# Designing a minibinder for an Oncorhynchus death domain-containing protein

Target sequence: MDSSMYLYDVPPVLMEKFCKIIDSGDDSLGWRGLAARIVPSWTEVRRAERLEAIGKSPTRELIWSWAQQNKTVGDLVKVLEDMAHGRLLVMS

Starting binder: MEILERLLEAADDAWERAFIYLMMSARAEYLELRERVREARENGGAAEELLEKIRRFRESMREIAEDLYEEYGNEFYREFLEEFDEEFDEA

Computed backbone of the complex, before any changes:
Amino acid sequence: MDSSMYLYDVPPVLMEKFCKIIDSGDDSLGWRGLAARIVPSWTEVRRAERLEAIGKSPTRELIWSWAQQNKTVGDLVKVLEDMAHGRLLVMS
Amino acid sequence: MEILERLLEAADDAWERAFIYLMMSARAEYLELRERVREARENGGAAEELLEKIRRFRESMREIAEDLYEEYGNEFYREFLEEFDEEFDEA
Repeated sequence: MDSSMYLYDVPPVLMEKFCKIIDSGDDSLGWRGLAARIVPSWTEVRRAERLEAIGKSPTRELIWSWAQQNKTVGDLVKVLEDMAHGRLLVMS
Repeated sequence: MEILERLLEAADDAWERAFIYLMMSARAEYLELRERVREARENGGAAEELLEKIRRFRESMREIAEDLYEEYGNEFYREFLEEFDEEFDEA
């Protein structure tokens, strides 16, 4: 999969697996940690919170909204790299 | 433990790299959860919710590593699974 692939073109099966992992996490790994880096609108955060309350994926909502800005797999990789580096610094 | 770093050095595919970074973050979360369980036990507190989170992380990480091994064939994914299972059993 090329880093220039748009997120909305990622096969749904793969995207669902990704979202399940983030949805399982707490604040720093979970969808709120992702949100801190992609900086969604207040309305998007409120919508993600409502979805979580009814058992739906807040991560999928955030990623879908972010993908509409023509974000790519490479953009996601950079966010995940920043998240991983942030956590490693806290651990040391 | 540098298995995740070696996997990252070998990965050419962008989606593979995304999951490796996610695996790094999930491992850090797992270690944090382990510490919270240890603190709860020392203080006589309940740890059932934390232990369930650890189980879900372990299961998710196993599924990811198995899928990545099937797709990309890197033997380090198998080594990761063995190392991760050992760390979990120690919790």

All structures and binding effects here are computed predictions, not measurements.

## Trial 1

Binder D13 and S25 hydrogen-bond to target M1 and A84, respectively, while binder L22 rests against target F18, I21 and I22. Do D13→Y, L22→F and S25→W make a better, worse or equivalent binder?

Prediction: Far worse, with no reliable bound arrangement. Three larger aromatic side chains may overcrowd the interface.

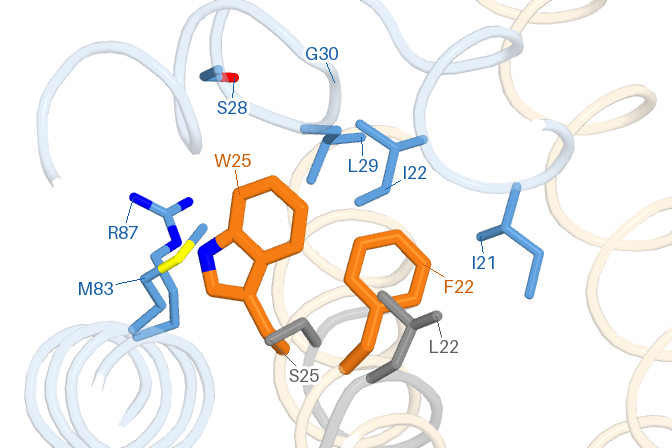
S25→W and L22→F near target I21, I22 and M83, with old side chains gray, new ones orange and target residues blue. Throughout, dashed lines are the polar contacts of just the one model drawn; only those that persist from model to model count as bonds in the text.

## Trial 2

Binder D13 bonds to target M1, binder A18 grazes target V77 and L80, and binder F57 meets target G25 and L29. Are D13→S, A18→M and F57→Q favourable or unfavourable?

Prediction: Unfavourable. The methionine reaches target F18, L76, V77 and L80, but binder W15 loses target M15 and F18, suggesting competition for space. Both hydrogen bonds to target M1 also disappear.

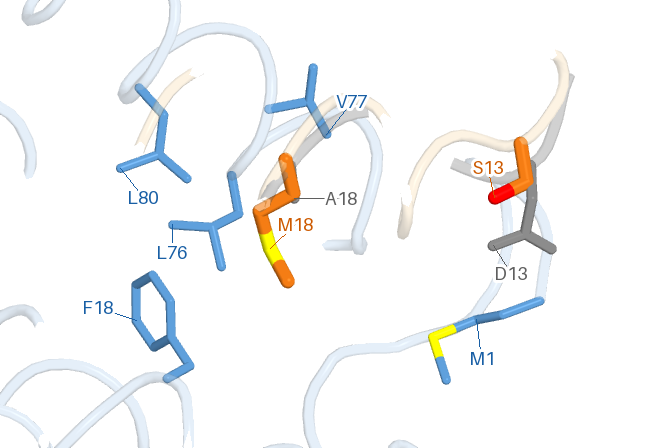
A18→M and D13→S near target M1, F18 and L80.

## Trial 3

Binder W15 nestles among target M1, V10, L14, M15, F18, V73 and L76. Binder A14 touches target M1, S3 and V73, and binder A28 meets target R87. Where do A14→K, W15→V and A28→Y land relative to the running best?

Prediction: Below it, without a dependable placement. Valine probably cannot fill tryptophan's hydrophobic pocket, though the other swaps may contribute.

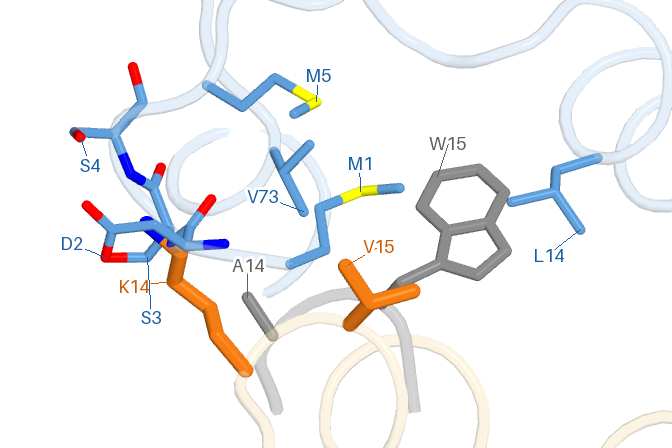
W15→V and A14→K, overlaid on the earlier pose, near target M1, S3 and V73.

## Trial 4

Binder E29 and E32 form salt bridges with target R87, and binder K53 grazes target D26. Is binding preserved with E29→D, E32→N and K53→R?

Prediction: Essentially preserved, though the swaps are not kept. The aspartate retains its bridge, and the arginine gains one with target D26, perhaps offsetting the bridge lost at binder position 32.

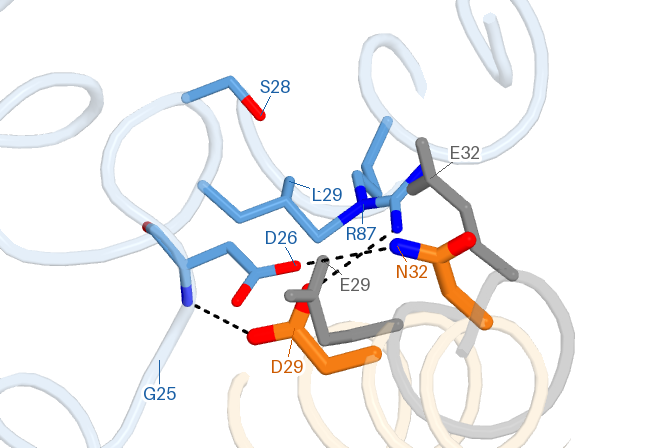
E29→D and E32→N near target D26, L29 and R87.

## Trial 5

Binder A14 sits against target M1, S3 and V73, while binder A18 and K53 make only glancing contacts. With A14→L, A18→S and K53→M, does the binder hold on as well as before?

Prediction: No, far less well, and its placement is uncertain. Leucine may crowd the target's N-terminus, and polar serine may suit target V77 and L80 poorly.

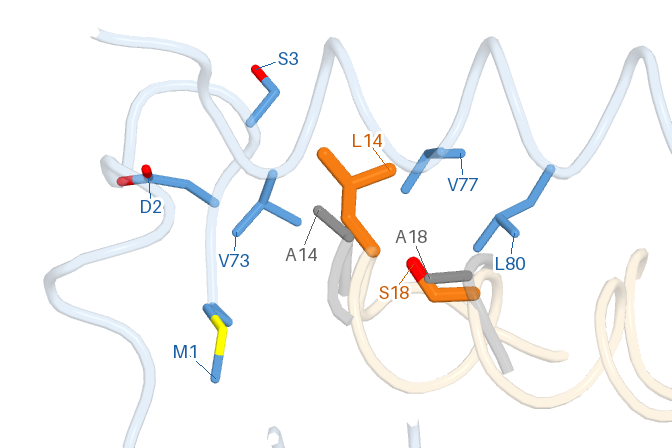
A14→L and A18→S near target M1, S3 and V77.

## Trial 6

Binder W15 fills its pocket, binder L22 touches target F18, I21 and I22, and binder M24 brushes target A84 and L88. Evaluate W15→I, L22→W and M24→Y: better, worse or equivalent?

Prediction: Far worse, with no convincing complex. The side chains remain largely hydrophobic, so the likely problem is shape.

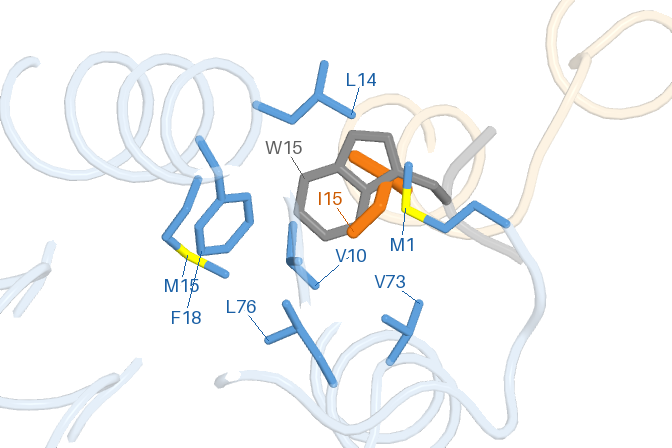
W15→I among target V10, L14, F18 and L76.

## Trial 7

Binder E29, R36 and D67 form salt bridges with target R87, D26 and K17, respectively. Are E29→Q, R36→E and D67→E favourable or unfavourable?

Prediction: Neither; they look neutral and are not kept. All three bridges vanish, while the glutamine hydrogen-bonds to target D26's backbone. These charge pairs seem replaceable.

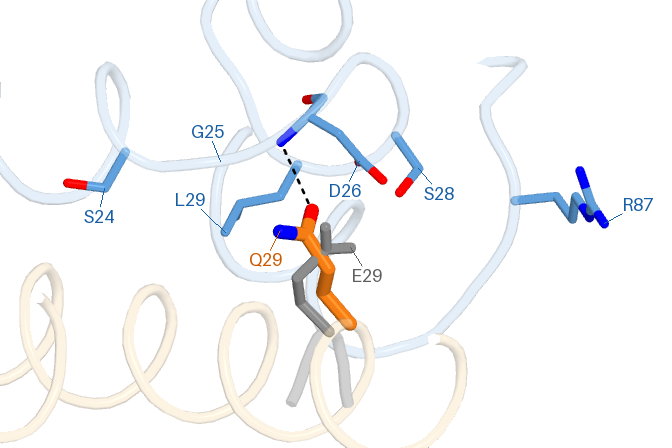
E29→Q near target G25, D26 and L29.

## Trial 8

Binder Y21 lies across target V77, L80, E81 and A84. Binder E29 pairs with target R87, and binder K53 grazes target D26. Where do Y21→N, E29→V and K53→H land against the running best?

Prediction: Below it, with no trustworthy pose. Small, polar asparagine probably cannot replace the ring's broad packing, although that swap is not tested alone.

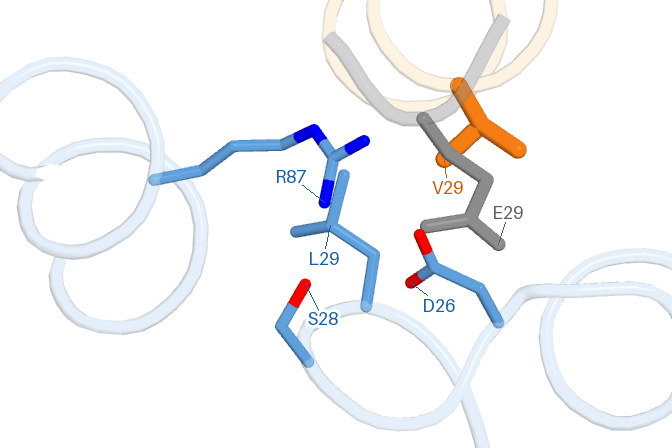
E29→V near target D26, L29 and R87.

## Trial 9

Binder E52 has no lasting target contact, and binder D67 pairs with target K17. Is binding preserved with E52→R and D67→E?

Prediction: Preserved and improved; this becomes the running best. The longer glutamate lies against target K17 while keeping the salt bridge. That may help, as may the binder's reduced negative charge, though the arginine finds no target partner.

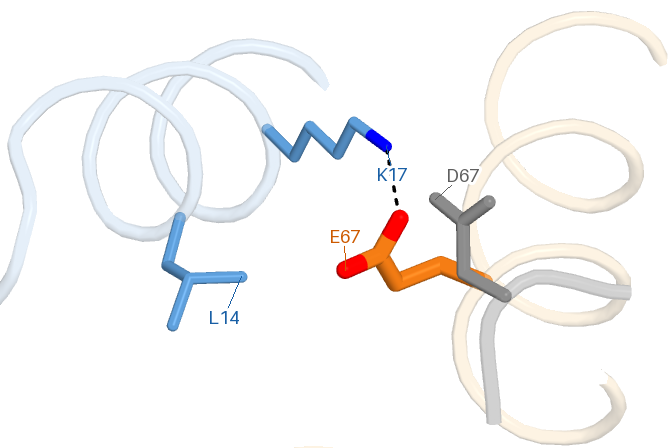
D67→E near target L14 and K17.

## Trial 10

Binder Y21 covers target V77, L80, E81 and A84, while binder L31 and S60 skim target M91 and S24, respectively. Does the binder hold on as well with Y21→D, L31→Y and S60→D?

Prediction: No, much less well, and no clear pose emerges. Replacing the ring with a negative charge beside hydrophobic residues and target E81 is plausibly costly.

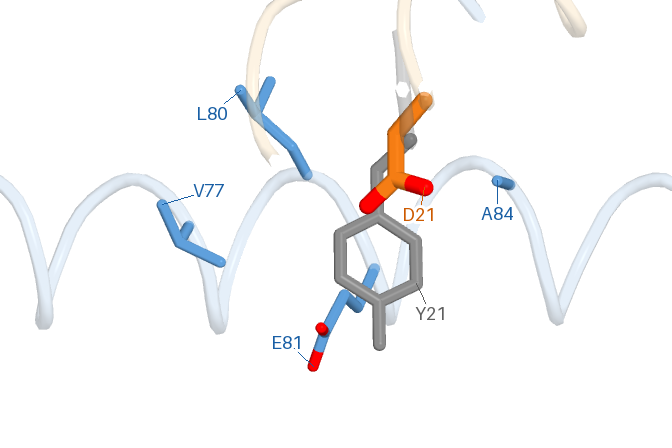
Y21→D near target V77, L80, E81 and A84.

## Trial 11

Binder E29 contacts target L29 and R87, binder S60 skims target S24, and binder I64 touches target I21. Do E29→L, S60→T and I64→K make a better, worse or equivalent binder?

Prediction: Worse. Threonine and lysine both meet target I21, while leucine touches target R87 but cannot form a salt bridge. Charge beside hydrophobic target I21 may contribute to the decline.

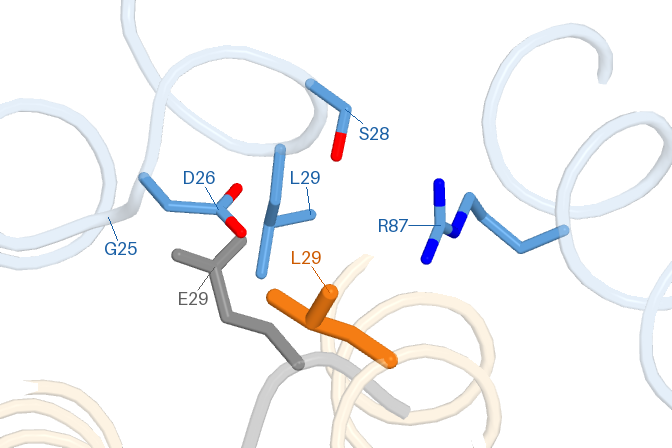
E29→L near target D26, L29 and R87.

## Trial 12

Binder F57 touches target L29, binder S60 skims target S24, and binder F88 has no stable target contact. Are F57→L, S60→H and F88→K favourable or unfavourable?

Prediction: Favourable, and all three carry forward. Histidine reaches target I21 and G25 and hydrogen-bonds to target S24, while salt bridges appear elsewhere. These gains may outweigh leucine's lighter contact.

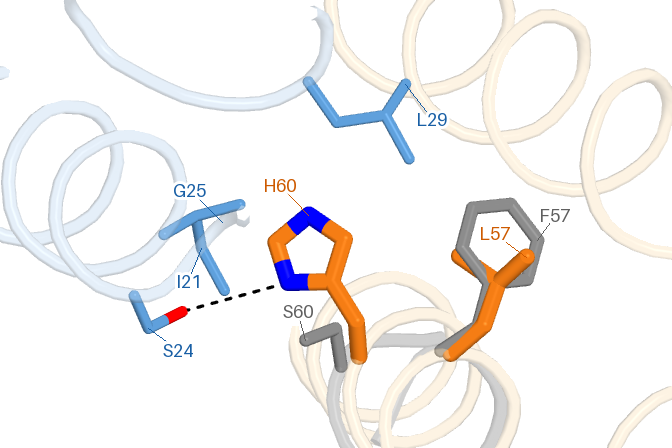
S60→H and F57→L near target I21, S24 and L29, with the old binder overlaid on the new pose.

## Trial 13

Binder F19 touches target F18 and I21, binder S25 bonds to target A84's backbone, and binder I64 meets target I21. Where do F19→M, S25→A and I64→M land relative to the running best?

Prediction: Above it, and they are kept. Binder M19 retains target F18, binder M64 spans target K17 and I21, and binder A18 now meets target V77. Flexible methionines and a small alanine may let the helices settle better, despite the lost hydrogen bond.

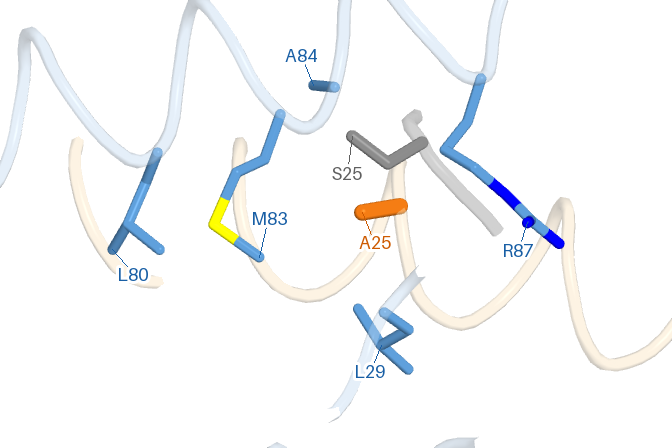
S25→A near target L29, M83 and A84.

## Trial 14

Binder L22 sits among target F18, I21, I22 and L80. Binder A28 touches target R87, and binder M64 spans target K17 and I21. Is binding preserved with L22→K, A28→L and M64→F?

Prediction: No, it is greatly reduced. The new leucine adds contacts, but lysine loses target F18, I21 and L80, and phenylalanine loses target K17. Putting charge into the hydrophobic centre is the likeliest cause.

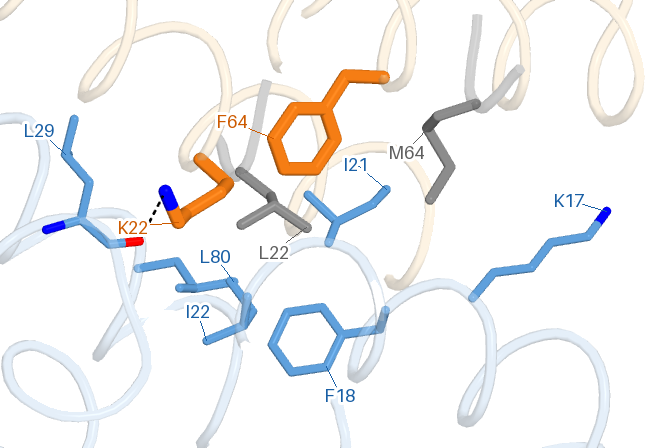
L22→K and M64→F near target F18, I21, I22 and L80.

## Trial 15

Binder M24 rests on target A84, and binder L57 brushes target S24. Does the binder hold on as well with M24→I and L57→M?

Prediction: No, less well. Isoleucine adds target L88, and methionine meets target S24 more fully, so the contacts do not readily explain the decline.

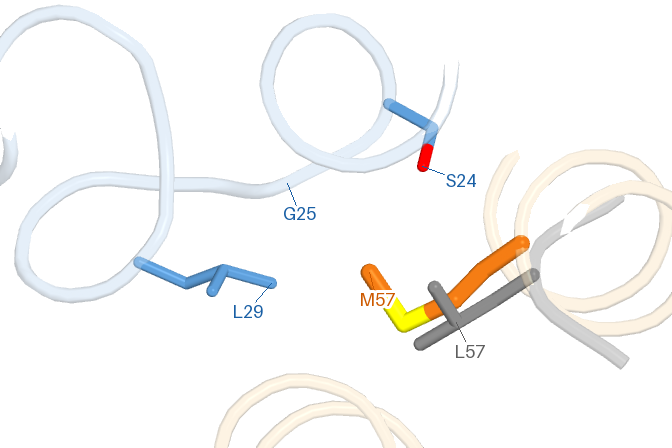
L57→M near target S24, G25 and L29.

## Trial 16

Binder A25 lightly touches target L29, M83, A84 and R87, while binder E67 pairs with target K17. Evaluate A25→K and E67→R: better, worse or equivalent?

Prediction: Far worse. Lysine presses against target M83 and A84, and binder L22 loses target L80, suggesting crowding. Arginine also replaces a salt bridge with like charges.

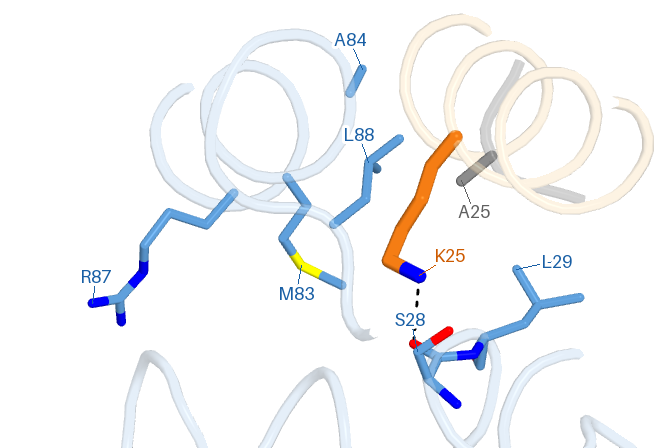
A25→K near target M83, A84 and R87.

## Trial 17

Binder L57 brushes target S24, binder M64 spans target K17 and I21, and binder E67 pairs with target K17. Are L57→F, M64→N and E67→D favourable or unfavourable?

Prediction: Unfavourable. Phenylalanine gains contacts and aspartate keeps the bridge, but asparagine loses target K17. A short, polar side chain may cover target I21 poorly.

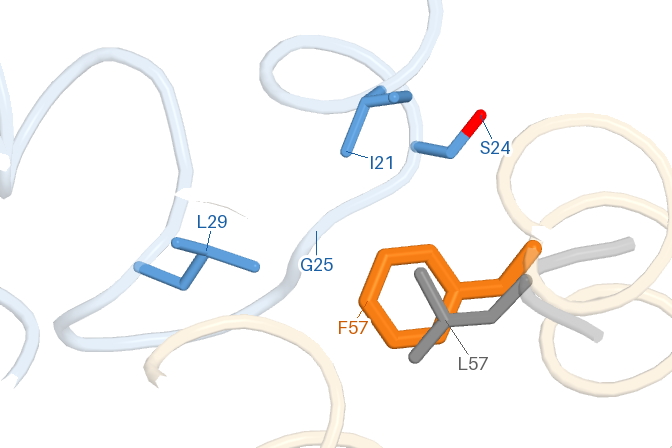
L57→F near target S24, G25 and L29.

## Trial 18

Binder E29 bonds to target D26's backbone, close to that residue's negative charge. Binder A47 has no persistent target contact, and binder E67 pairs with target K17. Where do E29→Q, A47→P and E67→Q land against the running best?

Prediction: Above it, and they are kept. Binder Q29 retains the hydrogen bond, and binder Q67 touches target K17 without a bridge. Less repulsion or a proline-stiffened loop may help, but E29→Q also appears in neutral trial 7, so credit is uncertain.

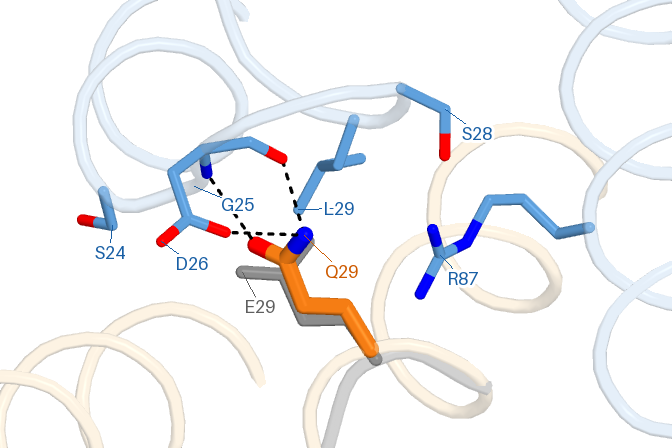
E29→Q near target G25, D26 and L29.

## What the predictions favour

The best design combines trials 9, 12, 13 and 18. It is predicted to bind far better than the start, with a confidently modelled interface.

Final sequence: MEILERLLEAADDAWERAMIYLMMAARAQYLELRERVREARENGGAPEELLRKIRRLREHMREMAEQLYEEYGNEFYREFLEEFDEEKDEA

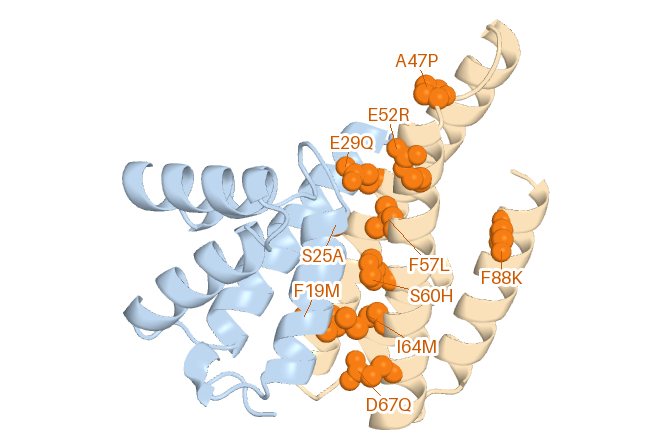
The final complex, with the target pale blue, the binder pale orange and changed side chains as orange spheres.

The predictions favour a hydrophobic core on the binder's second helix: W15 in its pocket, Y21 across target V77 and L80, and binder L22 against target F18, I21 and I22. Around these, they favour small residues at binder positions 14, 18 and 25, with binder D13 hydrogen-bonding to target M1.

Further out, the preferred binder has flexible M19 and M64, histidine at 60, and a side chain at 29 that hydrogen-bonds to target D26's backbone. Individual salt bridges appear negotiable.

Because the swaps come in groups, these preferences are inferences. The predictions argue against shrinking the binder's aromatic anchors, enlarging its small interface residues, or placing positive charge at its positions 22, 25 and 64.